The surface covered by this antibody Fv is a stretch of β-strands on the immunity protein Imm1, bordered by loops and carrying a mix of hydrophobic, polar and charged side chains.

Target: MTFRSKETLDAWIEEFQQFGYPLVVKVIPQDGSLGRDTGLVGITMMNAQTVTYIEPDVPGGNTWRITFESRDTDLRLGAGGALALSTELAMVSALCAFLETKSHAFVGEDPADADELRPD

Starting Fv: VH: DVQLQESGPGLVKPSQSLSLTCTVTGYSIIDYYPWNWIRQFPGNELEWMGYISFDGITRYNPSLKSRISITRDTSKNQFFLQLNPVTTEDTATYYCARALLRYKIIDYWGQGTLVTVSA VL: DIKMTQSPSLMSASPGEKVTMTCSASSSASKKYWYQQKPRSSPKPWIYLTSNLVSGVPARFSGSGSGTSYSLTISSMEAEDAATYYCQQYSGSSYTFGAGTKLEIK

A model of the two together, with the target as the first chain:
């Protein structure tokens, strides 16, 4: 069962952020009261008040899923807000794909040497 | 090592506002988990009231939505319940509690504080 | 319209007996949980996502479920298991609790 520490995920996020995406991202550890599990990647959506995070689809798996939690109230946007949200969603998609790429290359608790700092 | 402690007045008059504070130690409320208010009525029924998430976004029980507000002060590592107006039916033990974001389990609970609504 | 039905409301068991209590969720897609509460204490998480035991819960406990129905089972009752057990579901970003099953030792 592949475990990815907060340090591993932080390193992956730091690498992603070097691409220049202005996405507000934080690793949320889940390795507390229920034992060890891969953390989540939390996203502060600037154009939607919606709790948003990216998580492995299954524990230890290499596929990641984006969760947009349900809302209490309608999201009402003008055309400019909708465009800004579309841009944000594109960046969230890119991050999810990046996390999948890193996950496929990761071979244990530590990053594989080939994956640490080198894009392929 | 996470501890939650409820505080506030134990007696509130009908039609007034109930205000409770949860003080969290051993963990920062800004970064990680939904922070919840749950109450237990004298007949032992549990009711989830709402939460404030790591991102400041709130979610409320629809039955309370017109009367409830959950806020936080991240500099004091506290979050708050306000219920206004109250009736005698709001007499309960009030808990603050943490939930895990992914698994949604409510894992750490405070000790609870009894609030009596009485004239 | 989320409603949970938990049964029985009260039961007794002798040491060594098998105990089963049942809860009905509003939807098969709901996430399903159990909490244990003893007098003068706050509830404690006990079983999560239908069948996973929280760390420290004795192995004599198990959870199972299919569709909207799920249950908590104690394979062999012990005196320390006397408590009130609450089922709980998570659906639509809301938590809903069952009314509780009070389990007494006989």
């Amino acid at each position: 069962m592949t475990f990815r520490s907060k340090e591993t995920l932080d390193a992956w996020i730091e690498e992603f952020q070097q691409f220049g995406y202005p996405l507000v991202v934080k690793v949320i550890p889940q390795d507390g009261s229920l034992g060890r599990d891969t953390g989540l990647v939390g996203i502060t959506m600037m154009n939607a008040q919606t709790v948003t995070y990216i998580e492995p689809d299954v524990p230890g798996g290499n596929t990641w899923r984006i969760t947009f939690e349900s809302r209490d109230t309608d999201l009402r946007l003008g055309a400019g807000g909708a465009l800004a949200l579309s841009t944000e969603l594109a960046m969230v998609s890119a991050l999810c794909a990046f996390l999948e790429t890193k996950s496929h290359a990761f071979v244990g608790e530590d990053p594989a040497d080939a994956d640490e700092l080198r894009p392929d | 090592d996470v501890q939650l402690q409820e505080s506030g007045p134990g007696l509130v008059k009908p039609s007034q506002s109930l205000s409770l504070t949860c003080t969290v130690t051993g963990y920062s409320i800004i970064d990680y988990y939904p922070w919840n208010w749950i109450r237990q009525f004298p007949g032992n029924e549990l009711e989830w009231m709402g939460y404030i998430s790591f991102d400041g976004i709130t979610r409320y029980n629809p039955s309370l939505k017109s009367r409830i507000s959950i806020t936080r002060d991240t500099s004091k590592n506290q979050f708050f319940l306000q219920l206004n107006p109250v009736t005698t039916e709001d007499t309960a033990t009030y808990y603050c509690a943490r939930a895990l974001l992914r698994y949604k389990i409510i894992d750490y609970w405070g000790q609870g504080t009894l609030v009596t609504v009485s004239a | 319209d989320i409603k949970m039905t938990q049964s029985p409301s009260l039961m007794s068991a002798s040491p060594g007996e098998k105990v089963t209590m049942t809860c009905s969720a509003s939807s098969s897609a709901s996430k399903k949980y159990w909490y244990q509460q003893k007098p003068r204490s706050s509830p404690k998480p006990w079983i999560y996502l239908t069948s996973n035991l929280v760390s420290g819960v004795p192995a004599r406990f198990s959870g199972s479920g299919s569709g909207t129905s799920y249950s908590l089972t104690i394979s062999s009752m012990e005196a320390e298991d006397a408590a009130t057990y609450y089922c709980q579901q998570y659906s639509g970003s809301s938590y809903t609790f069952g009314a509780g099953t009070k389990l007494e030792i006989k």

Every structure and change in binding described here is computed, not measured. Binder residues are marked VH or VL and numbered sequentially along each chain, not by an antibody scheme; unmarked residues belong to the target. Each design is compared with the template, the best design so far.

For the variant with VH Ile57Leu, VH Tyr108Lys and VL Tyr90His, we'd expect weaker binding than the starting template's. In CDR-H2, VH Ile57 lies against Gln49, Thr50 and Val51, whereas leucine misses Val51. The lysine gives up the tyrosine's contact with Ser33, and the histidine loses a faint one with Glu69. Thinner packing may explain the loss, though no single substitution can be blamed.

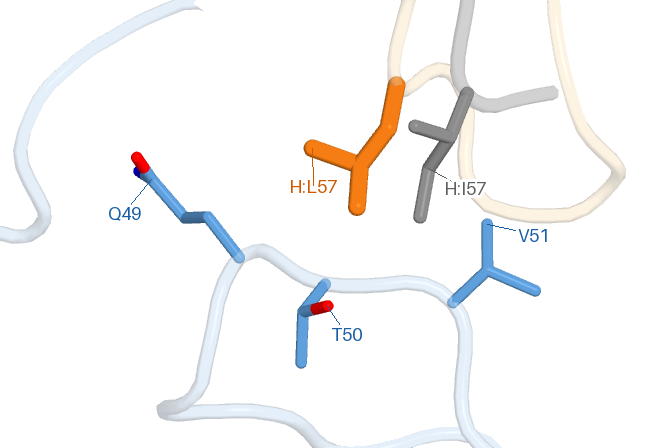
VH Ile57Leu beside Gln49, Thr50 and Val51, with the old side chain gray, the new one orange and target residues blue. Only one of the repeated predictions is pictured each time, with dashes for its possible hydrogen bonds; the text follows the consensus of the predictions, so the two can differ.

VH Tyr33Phe, VH Tyr60Asp and VL Ser94Pro together get a predicted call of better. Without its hydroxyl, the CDR-H1 ring at VH 33 trades a hydrogen bond to the Pro29 backbone for packing against Ile28, a suitable partner for a nonpolar ring. VH 60 still only grazes Asp72, and VL 94 still has no stable contact. The credit cannot be divided, and all three enter the template.

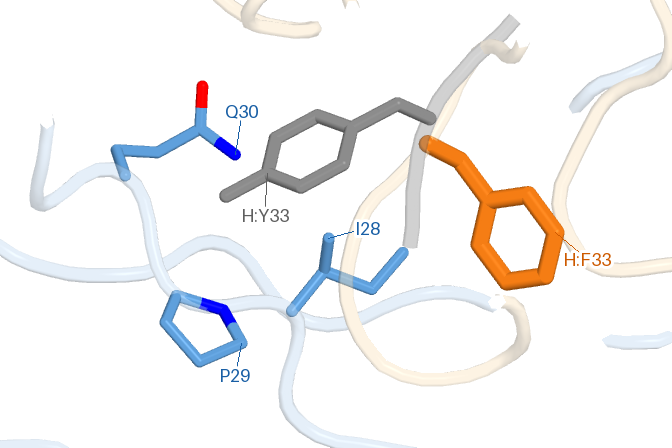
VH Tyr33Phe beside Ile28, Pro29 and Gln30.

Here VH Asp31Gln lowers predicted binding. The aspartate forms a salt bridge with Lys26, which neutral glutamine merely brushes. The lost charge pairing is the likely cost.

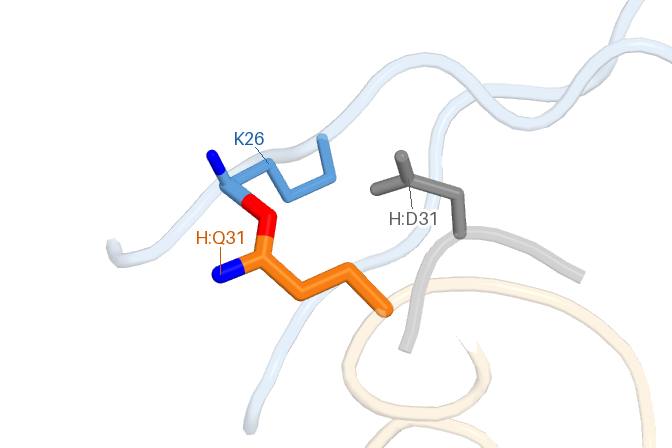
VH Asp31Gln near Lys26, with the old binder laid onto the new pose.

Owing to VH Phe33Val, VH Phe54Arg and VL Tyr48His, the modelled complex weakens greatly. Valine scarcely reaches Ile28. VH Phe54 covers Ile28, Gly42 and Ile43, but arginine leaves that patch to hydrogen-bond with Thr44. The histidine keeps the tyrosine's contact with Leu34. Stripping aromatic cover from around Ile28 plausibly does much of the damage.

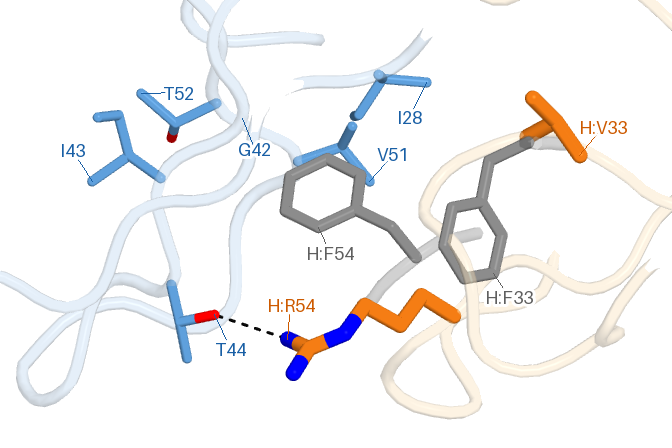
VH Phe54Arg and VH Phe33Val around Ile28, Gly42, Ile43 and Thr44.

From what the model says, combining VH Ser53Gly, VH Ile57Ser and VH Arg102Gln likely diminishes binding. Glycine loses the serine's contact with Val51, and the small polar replacement for VH Ile57 lets go of Gln49, Thr50 and Val51. In CDR-H3, glutamine hydrogen-bonds to Gln30 and Glu55 but cannot reproduce the arginine's salt bridge to Glu55. The pose also shifts, blurring the individual effects.

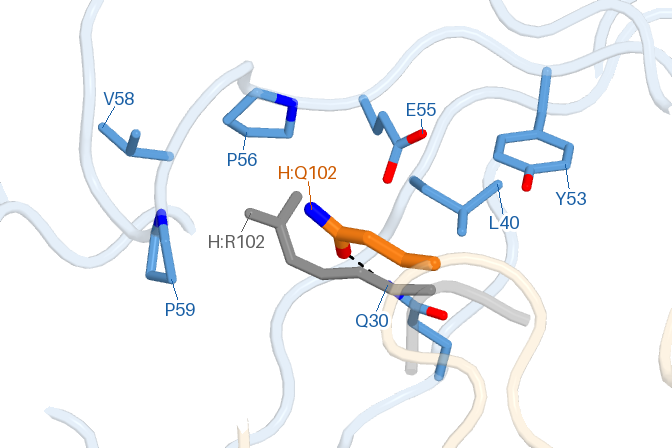
VH Arg102Gln among Gln30, Glu55 and Pro56.

For the VH Asp31Tyr variant, we'd expect binding to be weaker than the template's. The ring only skims Lys26 and Asp120, and the salt bridge is gone. As with glutamine, a neutral side chain seems a poor exchange for the charge.

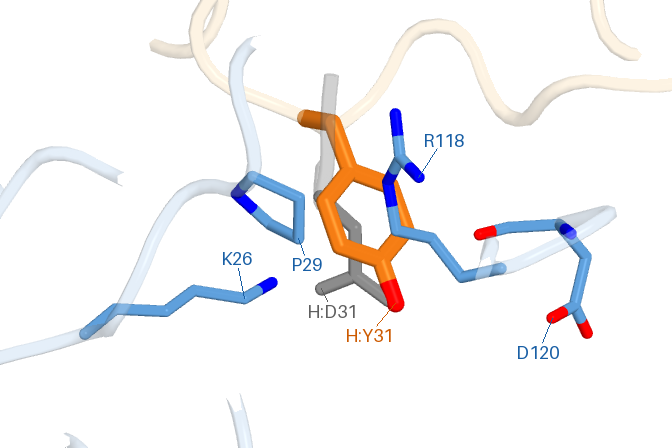
VH Asp31Tyr near Lys26 and Asp120.

For VH Arg102Met, VH Lys104Phe and VL Val54Ile, the computed call is far worse. In the template, the arginine pairs with Glu55, the lysine pairs with Glu69, and the valine rests against Ser33 and Leu34. The variant cannot be placed reliably on the target, so its contacts are unknown. Removing the positive charges that face these acids is a reasonable suspect.

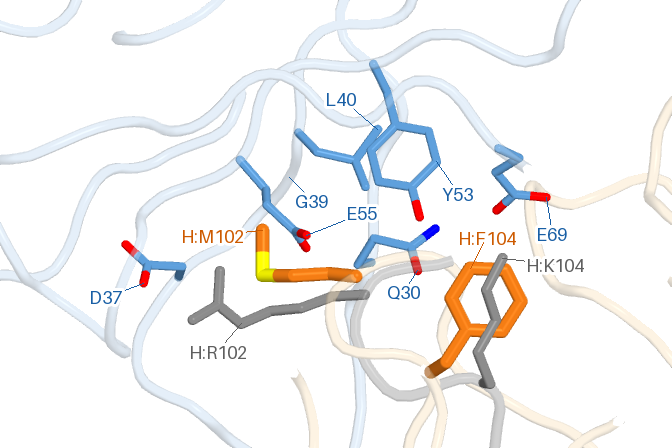
VH Arg102Met and VH Lys104Phe with Asp37, Glu55 and Glu69.

Here VH Phe54Trp, VH Ile105Leu and VL Tyr48Phe lower predicted binding. Tryptophan loses the phenylalanine's seat on Ile28, Gly42 and Ile43 and only grazes Ile43 and Thr44, suggesting that it is too bulky. The other two positions stay against Leu34, although that does not prove their substitutions harmless.

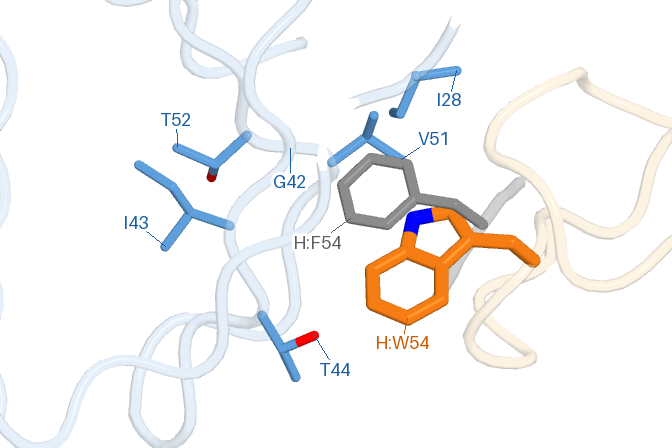
VH Phe54Trp near Ile28, Gly42, Ile43 and Thr44.

With VH Asp31Glu, VH Leu101Ile and VL Ser55Thr, the complex is predicted to weaken. Glutamate keeps the charge yet loses the Lys26 salt bridge, so length may matter too. Isoleucine retains the packing against Leu40 and Tyr53 but lacks the backbone hydrogen bond to Gln30. Threonine turns a glancing contact into a hydrogen bond with the Ser33 backbone. The set is not kept.

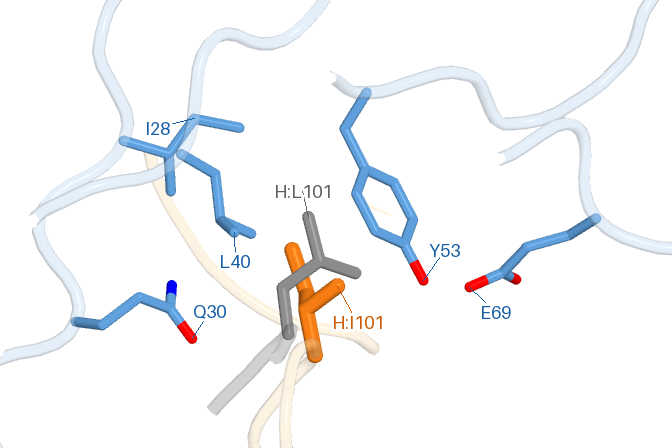
VH Leu101Ile beside Gln30, Leu40 and Tyr53.

According to the model, VH Leu101Ile alone likely enhances binding. This time the Gln30 backbone bond survives along with the Leu40 and Tyr53 contacts, and VH Phe33 also reaches Tyr53. The β-branched side chain may fit this hydrophobic patch better, and it joins the template. The previous loss therefore probably arises from VH Asp31Glu, VL Ser55Thr or the combination: a useful substitution can hide in a losing set.

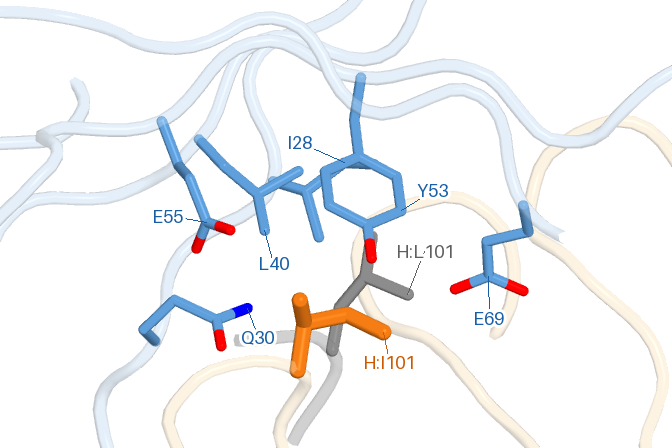
VH Leu101Ile among Ile28, Gln30, Leu40 and Tyr53.

For the variant with VH Asp60Tyr, VH Ile106Phe and VL Asn52Lys, we'd expect far weaker binding than the template's. Tyrosine keeps the backbone hydrogen bond to Asp72 and removes a like charge beside it, which ought to be favorable. The other two positions have no stable target contact before or after. These local contacts do not explain so large a drop.

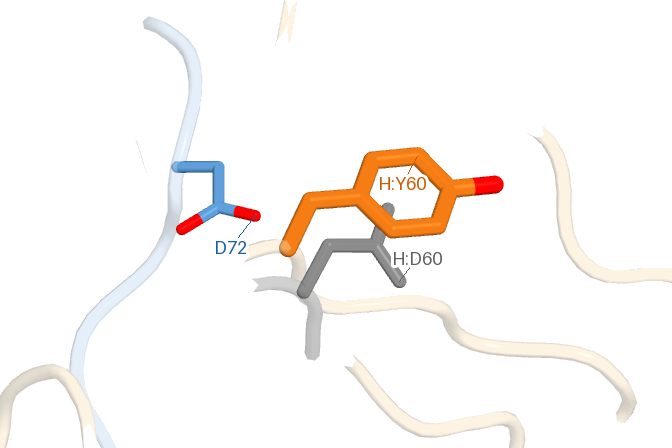
VH Asp60Tyr beside Asp72.

VL Tyr48Phe on its own gets a predicted call of far worse. This framework ring still meets Leu34 and now reaches Leu117. Elsewhere, VH Phe33 leaves Tyr53, and VH Leu100 moves from the target's Gln30 and Asp31 to Leu34. The hydroxyl may help organize the neighboring interface, but its direct contacts offer no explanation.

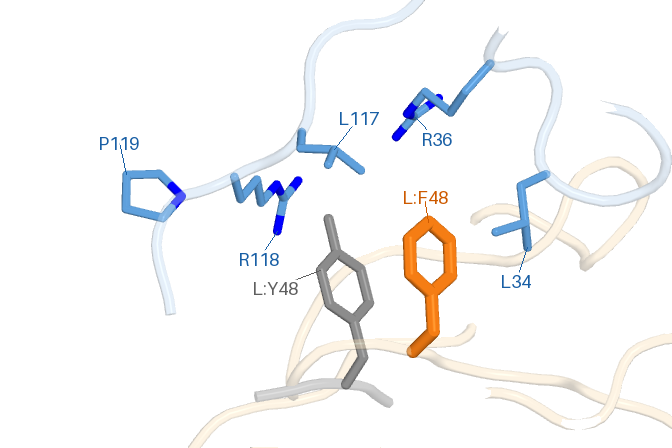
VL Tyr48Phe near Leu34 and Leu117.

Here VH Ile29Glu, VH Asp55Ser and VH Asp60Tyr raise predicted binding. VH Asp55 hardly meets Ile43 and Thr44, whereas the smaller, neutral serine settles against Thr44. Restoring VH Tyr60 again removes the like charge near Asp72 while keeping the backbone bond. VH 29 has no stable target contact in either form, though nearby VH Tyr32 shifts from Pro29 to Lys26 and Ile28. Any of these changes could contribute, and all three substitutions pass into the template.

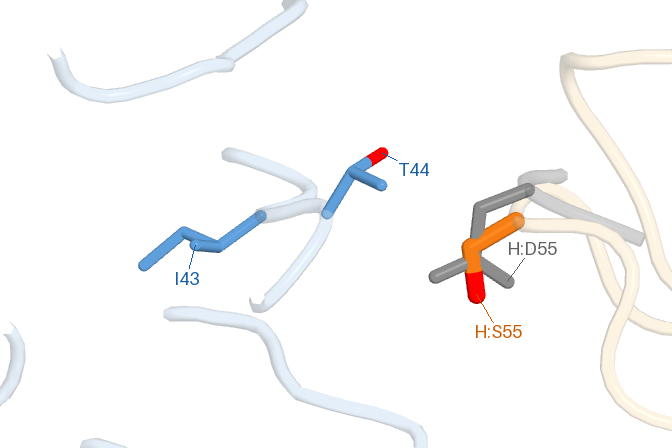
VH Asp55Ser beside Ile43 and Thr44.

Owing to VH Phe33Asp, VH Ile101Val and VH Tyr103Glu, the modelled complex weakens. Aspartate loses the ring's packing against Ile28 and Pro29. Valine still meets Ile28, Leu40 and Tyr53 but drops the backbone bond to Gln30. Glutamate keeps Leu34 while losing the tyrosine's packing and hydrogen bond with Asp37. Acids seem ill suited to facing either a hydrophobic patch or another acid.

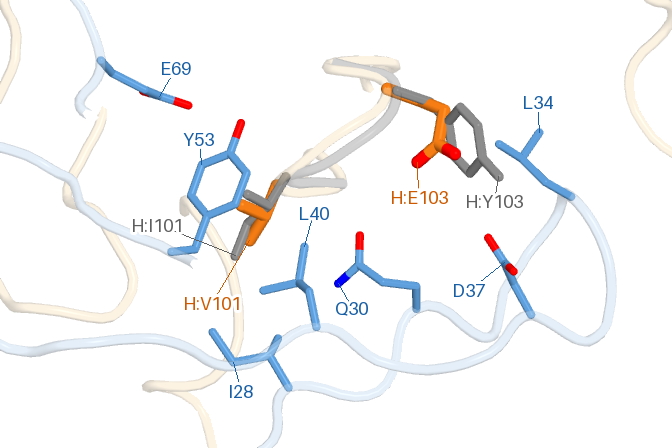
VH Ile101Val and VH Tyr103Glu among Leu34, Asp37, Leu40 and Tyr53.

From what the model says, VL Ala29Val likely has no appreciable effect on binding. Neither side chain at this CDR-L1 position makes lasting contact with the target, and the template keeps alanine.

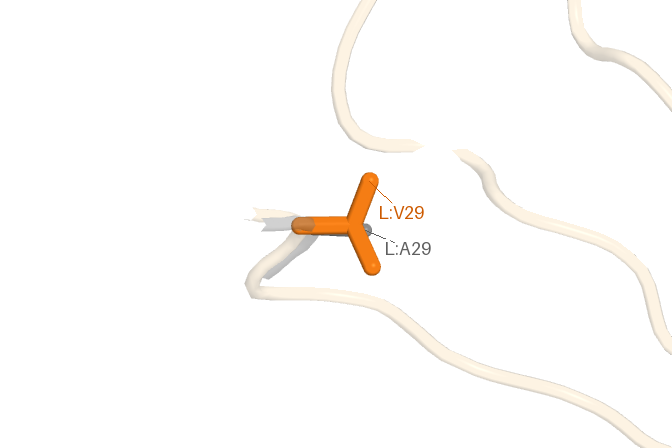
VL Ala29Val, with no target residue close enough to be drawn.

For the VL Asn52Lys variant, we'd expect binding on par with the template's. Neither residue engages the target steadily from this CDR-L2 position, and asparagine stays. Since this substitution is neutral here and VH Asp60Tyr appears in an improved design, suspicion for their earlier joint loss falls on their companion, VH Ile106Phe. Its bulk might disturb CDR-H3, but it is never tested alone.

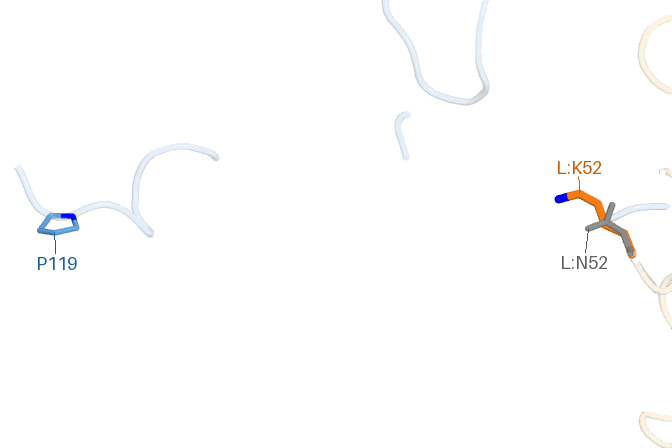
VL Asn52Lys near Pro119.

The best design overall carries VH Ile29Glu, VH Tyr33Phe, VH Asp55Ser, VH Leu101Ile and VL Ser94Pro, with VH 60 back at its original tyrosine. It is predicted to bind far better than the starting Fv, and its interface is modelled with confidence.

Final Fv: VH: DVQLQESGPGLVKPSQSLSLTCTVTGYSEIDYFPWNWIRQFPGNELEWMGYISFSGITRYNPSLKSRISITRDTSKNQFFLQLNPVTTEDTATYYCARALIRYKIIDYWGQGTLVTVSA VL: DIKMTQSPSLMSASPGEKVTMTCSASSSASKKYWYQQKPRSSPKPWIYLTSNLVSGVPARFSGSGSGTSYSLTISSMEAEDAATYYCQQYSGSPYTFGAGTKLEIK

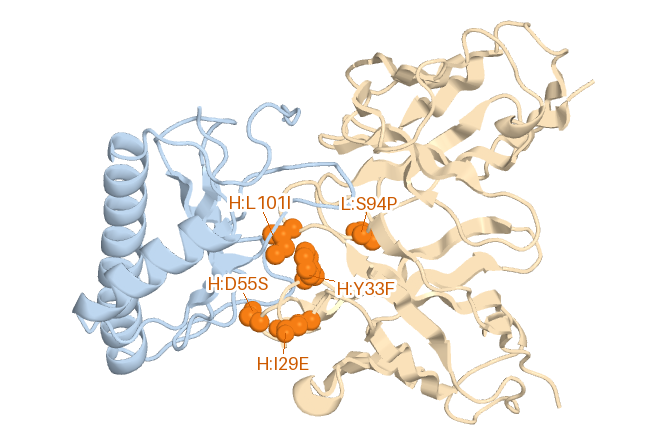
The final complex, with the target pale blue, the binder pale orange and side chains that differ from the start as orange spheres.

Against Imm1, the predictions favor closely fitted hydrophobic side chains over the strands: VH Phe33 and VH Phe54 around Ile28, VH Ile57 against Val51, and VH Ile101 on Leu40 and Tyr53. Around that core they favor complementary charges, with VH Asp31 facing Lys26, VH Arg59 facing Asp72, VH Arg102 facing Asp37 and Glu55, and VH Lys104 facing Glu69. The loop bearing Leu34 is best met by tyrosines at VH 103 and VL 48, and the favored design has neutral residues at VH 55 and VH 60.

The clearest things to avoid, each shown by single substitutions, are neutralizing VH Asp31 and removing the hydroxyl of VL Tyr48. With less certainty, the combined substitutions also argue against shrinking or charging the hydrophobic core, enlarging VH Phe54 or VH Ile106, and taking the positive charges out of CDR-H3.